# Designing a minibinder against a bacterial tetraphosphatase

A glutamate at the heart of an acidic helical stretch marks this site on bis(5'-nucleosyl)-tetraphosphatase [asymmetrical], from Planctomycetota. The binder is a three-helix protein of 92 residues. Every structure and every verdict on binding here is computed, not measured.

Target sequence: MEKVKSCGFLIYRTQPQRSILLMKHPKRWDLPKGHVDEGESNLQCALRELQEETGIEERHLKIEDGFKFKERYIVQNKKTKKKKKLVIYLAELLEDVEIVPTEHEGYEWVEWNPPHSIQERTIDPLLAEVESWWQGKSQGDVVDAAST

Starting binder: LLEELKKLFEELKELLKYARKVIRNYDNTGDVEKLIKQLIDVISRLASLKERFEELKKKAKTKEEKRVVKVIERIIRKIIRMVERQIRKILQ

Backbone model:
Amino acid sequence: MEKVKSCGFLIYRTQPQRSILLMKHPKRWDLPKGHVDEGESNLQCALRELQEETGIEERHLKIEDGFKFKERYIVQNKKTKKKKKLVIYLAELLEDVEIVPTEHEGYEWVEWNPPHSIQERTIDPLLAEVESWWQGKSQGDVVDAAST
Amino acid sequence: LLEELKKLFEELKELLKYARKVIRNYDNTGDVEKLIKQLIDVISRLASLKERFEELKKKAKTKEEKRVVKVIERIIRKIIRMVERQIRKILQ
Repeated sequence: MEKVKSCGFLIYRTQPQRSILLMKHPKRWDLPKGHVDEGESNLQCALRELQEETGIEERHLKIEDGFKFKERYIVQNKKTKKKKKLVIYLAELLEDVEIVPTEHEGYEWVEWNPPHSIQERTIDPLLAEVESWWQGKSQGDVVDAAST
Repeated sequence: LLEELKKLFEELKELLKYARKVIRNYDNTGDVEKLIKQLIDVISRLASLKERFEELKKKAKTKEEKRVVKVIERIIRKIIRMVERQIRKILQ
């Protein structure tokens, strides 16, 4: 059975308000992602695919250390059966970069407004993990007198 | 010049879509001979578009023209990488 690994990014910004970058496909939302090349780490692949699809470079980003969304599934048709792995990193866009898609029809900055019901496959579970990630960081940064 | 660069970019986007379709059809059919013929067609069309690109790139002067040049370079690299990956899979 063929194995295919794709790596990509969920990019967010905080100005003018917290928003996430979603790529437009004819019938669905997608992320800047693609197949891992030989000799490439998952993060190197994700950065390369991000640059190729959007023009966003590593120097524009603050990558969330420790966040990694993983999804596995099987795609089967009459002639082929593939095991797919998806790895998505999280990063803040720190600069105003003109985004010009190469493969997608367009993009949108979608306002962060949980709970999200945008797309059941990949997007919604990804955003739920991001929400938990940010809540965990907030709780870890604050001494809480929960017994008061 | 800007309009010529933008037209070239649109032609490259169409070639990328076609290349994706070629690979998807192979996944559905397993027809290696057809895949090889169509990938050769993709390579030939890319070479022609790249030749046009190199001539236009020499003339790019404005900030906007240079931005479009960079976008074109990105999509060319993407098509090359996709074709190379598929060829390596066939040869294994």

Each step mutates the baseline, the best binder so far, and is compared with it.

## 1. E33G and K89R

Problem: Binder E33 has no steady target contact, while K89 forms a salt bridge with target E2, near K82. What do E33G and K89R do?

Solution: Predicted affinity is about unchanged, and the baseline stays. G33 makes no contact, and R89 keeps the same charge and neighbours.

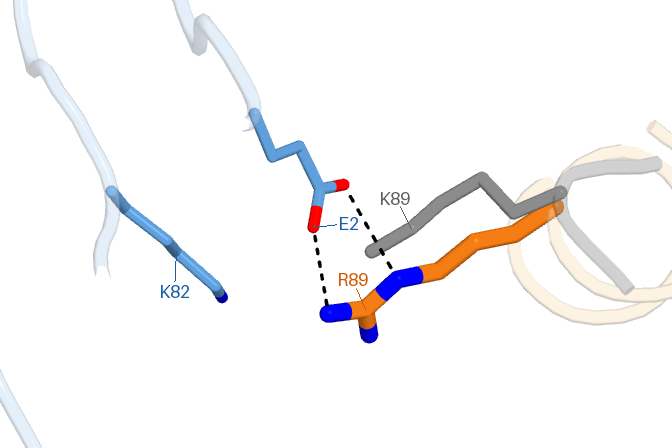
K89R beside target E2 and K82, with the old side chain gray, the new one orange and target residues blue. Here and below, any dashes link polar atoms that lie close in one sampled model; the text counts only contacts that most of the models share.

## 2. F9L, I75Q and R77N

Problem: Binder F9 rests on target V100, I75 rests on T102, and R77 grazes Q51. How do F9L, I75Q and R77N fare?

Solution: They are expected to reduce affinity sharply. No reliable pose emerges. Shrinking one hydrophobic contact and making another polar may be responsible, though R77N could contribute.

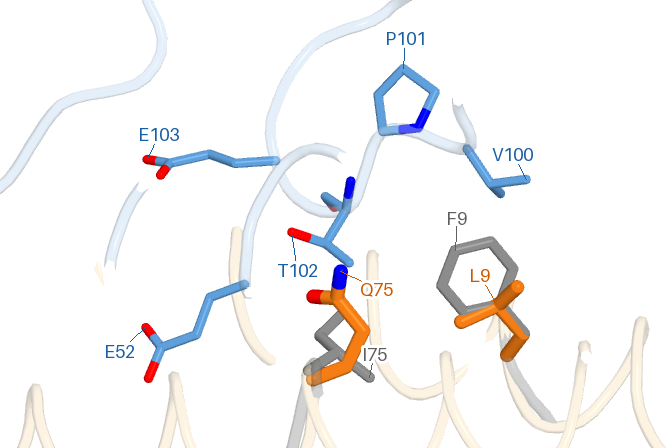
F9L and I75Q laid onto the earlier pose, with target E52 and V100 to E103.

## 3. K13E and R77L

Problem: Binder K13 brushes target P101 and T102, and R77 brushes Q51. What follows from K13E and R77L?

Solution: The variant is less likely to bind, by the model, and its placement is uncertain. Both mutations make the binder more negative, which probably suits an acidic site poorly.

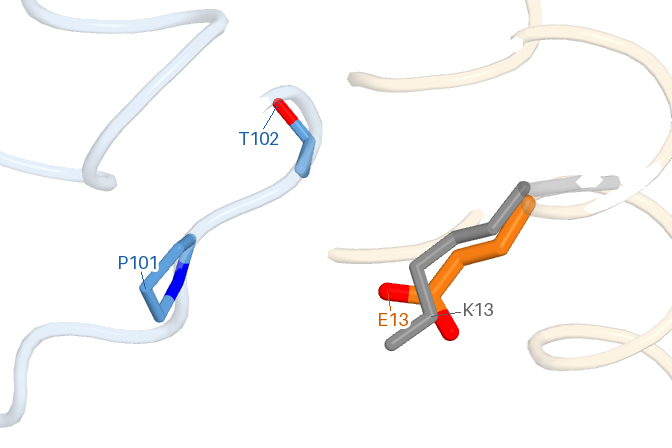
K13E with target P101 and T102.

## 4. L16F and V71T

Problem: Binder L16 lies against target E103, and V71 against V100. Do L16F and V71T matter?

Solution: The pair is expected to make little difference and is not kept. Both contacts survive, and binder K78 now also touches target E52.

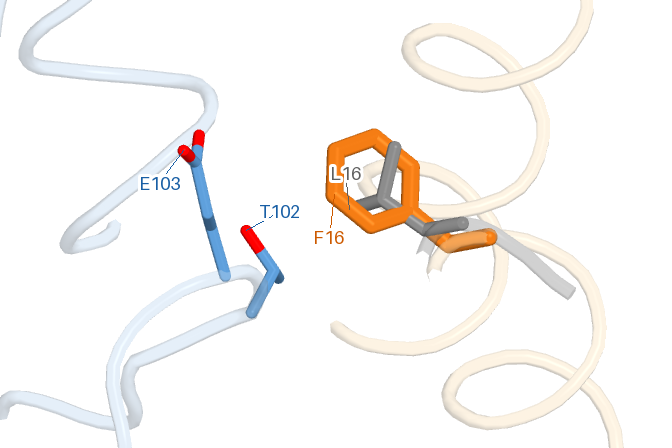
L16F with target T102 and E103.

## 5. L16F, G30L and K70G

Problem: Binder L16 contacts target E103, G30 in a loop barely reaches K79, and K70 has no steady partner. What about L16F, G30L and K70G?

Solution: Together they are expected to enhance affinity, and all enter the baseline. F16 stays on target E103, while L30 packs against K79 and T80. Binder T29 gains a backbone hydrogen bond to target K79, and binder K78 touches E52. Leucine plausibly adds surface that glycine lacks, but its effect is not isolated.

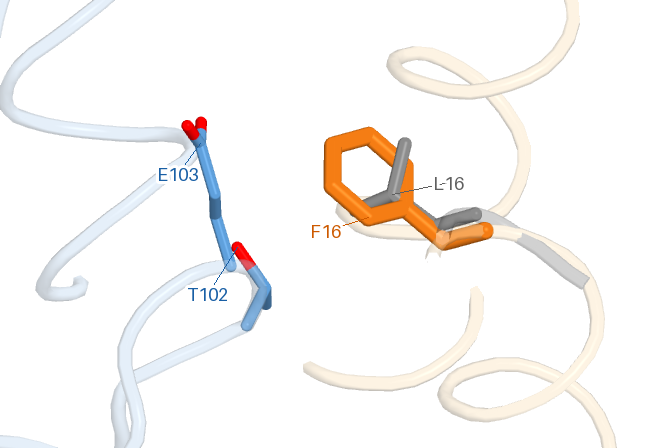
L16F beside target T102 and E103.

## 6. L35S and K89R

Problem: Binder L35 has no steady target contact, and K89 packs and pairs with target E2. How does the binder respond to L35S and K89R?

Solution: It is more likely to bind, by the model, and both are carried forward. S35 makes no contact, and R89 matches the lysine's. Binder D27 gains packing on target N77 and T80 and a backbone hydrogen bond with K79, while T29 loses its own. With K89R part of a neutral pair in step 1, L35S may be helping indirectly.

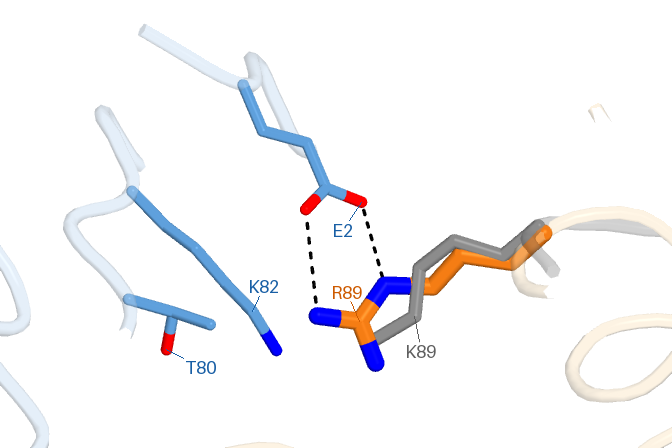
K89R with target E2, T80 and K82.

## 7. R74Y and K78M

Problem: Binder R74 hydrogen-bonds to the backbone of target Q51, E52, E53 and V100. Binder K78 pairs with E53 and E103, hydrogen-bonds to T102 and touches E52. What do R74Y and K78M bring?

Solution: They are expected to hurt badly. The pose shifts, Y74 keeps only the Q51 hydrogen bond while packing on target G55 and V100, and M78 merely touches E52. Neutral side chains probably cannot satisfy this cluster of carbonyls and carboxylates.

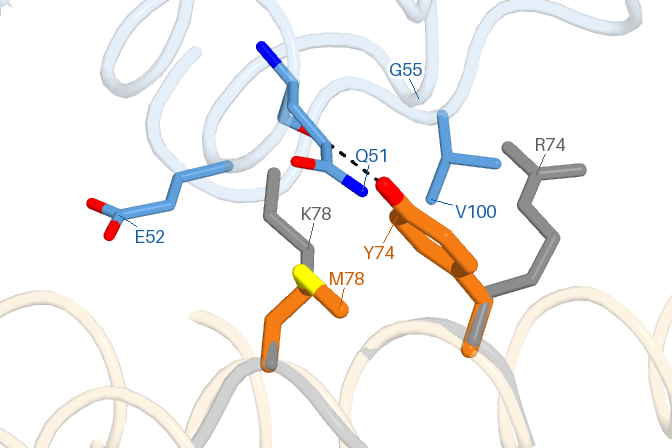
R74Y and K78M, the old binder laid onto the new pose, with target Q51, E52, G55 and V100.

## 8. K78R and R85Y

Problem: Binder K78 bridges target E53 and E103, while R85 pairs with D37 and packs and hydrogen-bonds at H35. What happens with K78R and R85Y?

Solution: Binding becomes far less likely, by the model, which cannot settle on a pose. Arginine preserves charge but may fit the lysine's space poorly, and tyrosine cannot form a salt bridge. Either could be responsible.

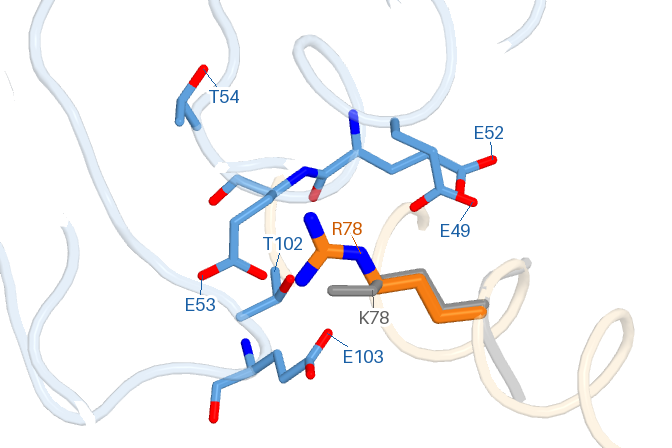
K78R laid onto the earlier pose, with target E49, E52, E53, T54, T102 and E103.

## 9. A19L and R24D

Problem: Neither A19 nor R24 of the binder steadily touches the target. What should A19L and R24D do?

Solution: They are expected to reduce affinity, though neither new residue makes contact. Binder R74 loses its bond to target E53, and binder K78 trades E52 and T102 for E49. Altered helix packing or charge might act from a distance.

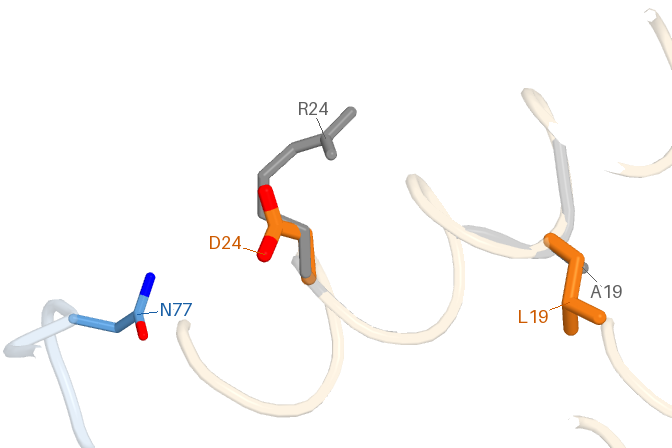
R24D and A19L with target N77.

## 10. R67H, K78N and R85Y

Problem: Binder R67 pairs with target E98, K78 with E53 and E103, and R85 with D37. How do R67H, K78N and R85Y perform?

Solution: A large loss of affinity is expected. The complex has no dependable arrangement, probably because positive charge disappears along much of helix 3.

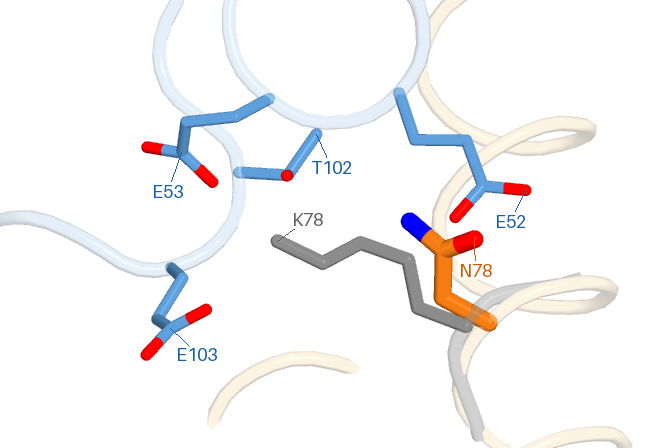
K78N laid onto the earlier pose, with target E52, E53, T102 and E103.

## 11. K13L and K78Y

Problem: Binder K13 skims target T102, and binder K78 sits among E52, E53 and E103. What comes of K13L and K78Y?

Solution: The design is much less likely to bind, by the model, and cannot be placed reliably. A bulky neutral ring among glutamates is the likelier cause, though K13L also removes charge.

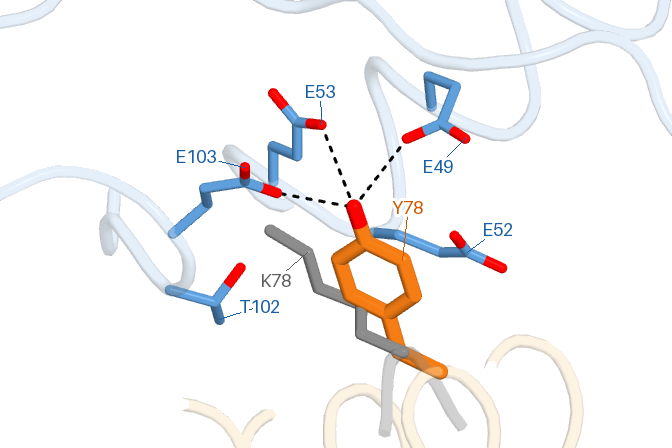
K78Y with target E49, E52, E53, T102 and E103.

## 12. F16M and R77H

Problem: Binder F16 leans on target E103, and R77 now hydrogen-bonds to Q51. What is the effect of F16M and R77H?

Solution: The pair is expected to hurt. M16 still touches target E103, but the shorter H77 has no steady partner, and binder R74 and K78 rearrange much as in step 9. Losing arginine's reach and charge would fit steps 2 and 3 too.

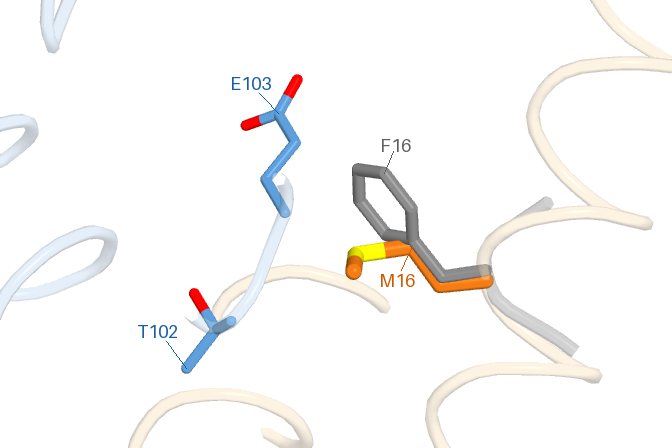
F16M with target T102 and E103.

## 13. N28S and R74S

Problem: Binder N28 packs on the target's K78 and hydrogen-bonds to its backbone. Binder R74 bonds to the backbone around target E52. Where do N28S and R74S lead?

Solution: Affinity is expected to fall steeply, and the docking is unresolved. Serine is probably too short to replace R74's hydrogen bonds, and N28S may add to the loss.

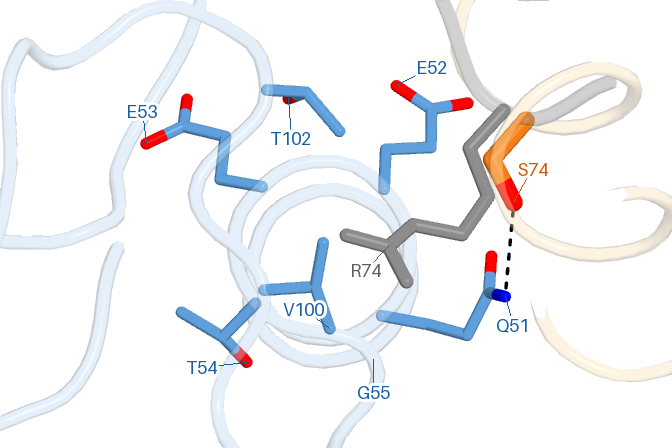
R74S with target Q51 to G55, V100 and T102.

## 14. R67Y, K78R and R85H

Problem: Binder R67, K78 and R85 form salt bridges to target E98, the E53 and E103 pair, and D37, respectively. How do R67Y, K78R and R85H compare?

Solution: They are expected to hurt severely, leaving no trustworthy pose. Charge at binder position 78 is not enough here, but with the flanking arginines also gone, K78R cannot be judged alone.

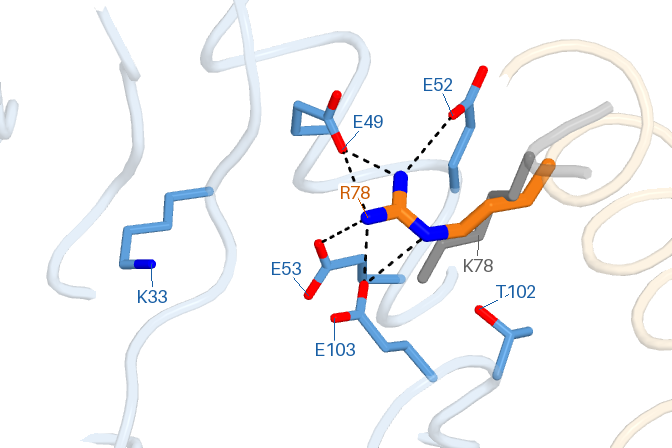
K78R with target K33, E49, E52, E53, T102 and E103.

## 15. D27L and V71L

Problem: Binder D27 hydrogen-bonds with target K79 and T80 and pairs with K82, while V71 touches V100. What do D27L and V71L change?

Solution: By the model, binding is far less likely. L71 retains its contact and L27 packs on target N77 and T80, but the salt bridge and side-chain hydrogen bond vanish. This lysine-rich patch probably prefers a carboxylate, although the larger L71 may also interfere.

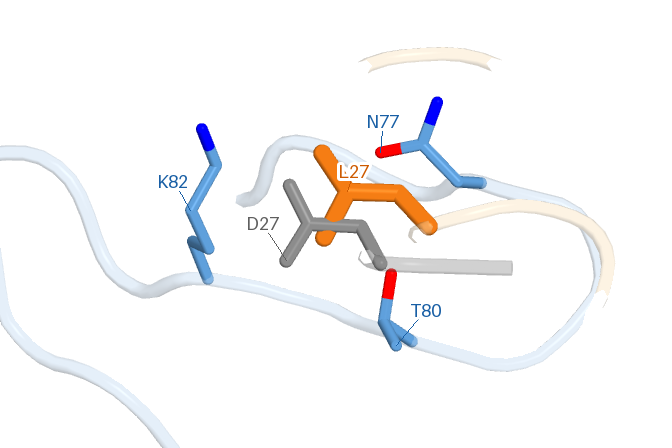
D27L with target N77, T80 and K82.

## 16. R81K and R85P

Problem: Binder R81 bridges target D37 and E52, and R85 contacts H35 and D37. What results from R81K and R85P?

Solution: These are expected to reduce affinity greatly, and no convincing complex forms. Proline may distort helix 3 as well as removing charge, and lysine may span the acids less well than arginine.

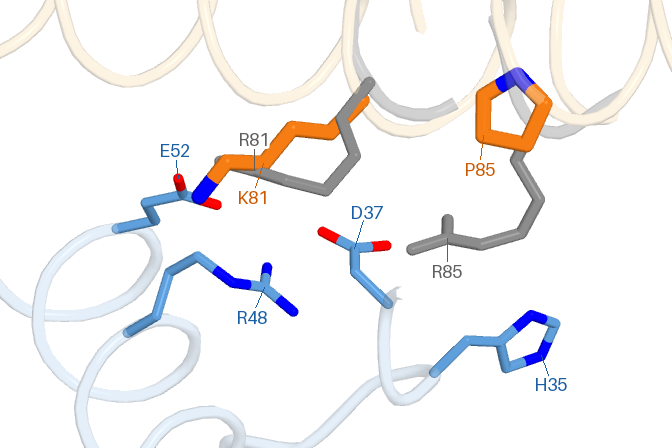
R81K and R85P laid onto the earlier pose, with target H35, D37, R48 and E52.

## 17. E54A and M82V

Problem: Binder E54 and M82 both lack steady target contacts. What do E54A and M82V do?

Solution: They are expected to help, and both join the baseline. Neither new residue touches the target. Binder R20 exchanges its salt bridge to target E103 for packing and a backbone hydrogen bond, R74 gains G55, and binder K78 releases T102. These shifts do not clearly explain the gain.

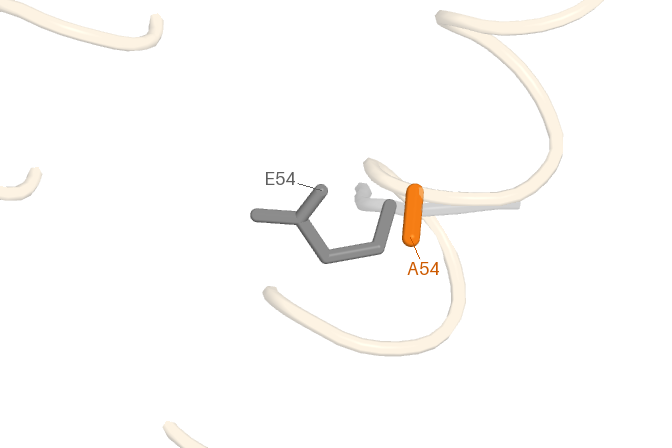
E54A, with no target residue close enough to be drawn.

## 18. N28Y and R81S

Problem: Binder N28 holds the backbone of the target's K78, and R81 pairs with target D37 and E52. How do N28Y and R81S turn out?

Solution: The model makes this variant much less likely to bind. Y28 packs on target N77 instead, binder D27's backbone bonds rearrange, and S81 reaches nothing. Lost salt bridges and a disturbed loop contact may both count.

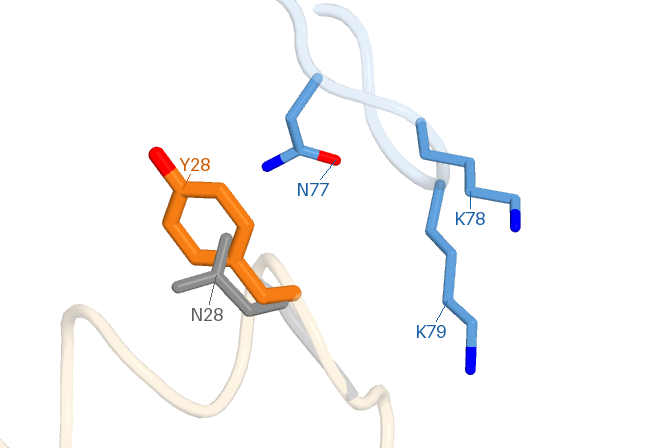
N28Y with target N77, K78 and K79.

## What the target wants

The best design comes from step 17 and carries L16F, G30L, L35S, E54A, K70G, M82V and K89R. It is far more likely to bind than the start, by the model, and its predicted interface is confident.

Final binder: LLEELKKLFEELKELFKYARKVIRNYDNTLDVEKSIKQLIDVISRLASLKERFAELKKKAKTKEEKRVVGVIERIIRKIIRVVERQIRRILQ

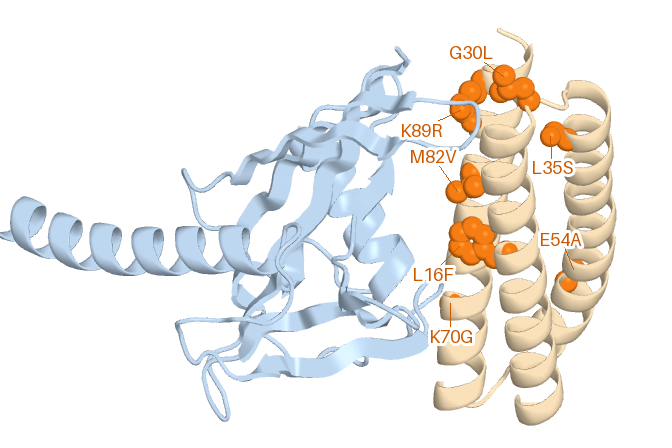
The final complex, target pale blue and binder pale orange, with side chains that differ from the start as orange spheres.

The predictions favor long, positive side chains along binder helix 3. Its R74 bonds to the target backbone at Q51, E52 and V100, its K78 pairs with E49 and E103, and its R81 bridges D37 and E52. Arginines at binder positions 67, 77, 85 and 89 extend this face.

Beside them, the predictions favor hydrophobic binder residues at 9, 16, 71 and 75, covering target V100 to E103, although threonine at 71 appears tolerated. The target's loop from N77 to T80, with nearby K82, suits binder D27 and N28 for polar bonds and L30 for packing.

The changes to avoid are those that shorten or neutralize the central basic residues, remove the carboxylate at 27, or put proline in helix 3. Even swaps between lysine and arginine at 78 and 81 appear only in variants predicted to be much weaker. Because every step combines mutations, these preferences remain inferences.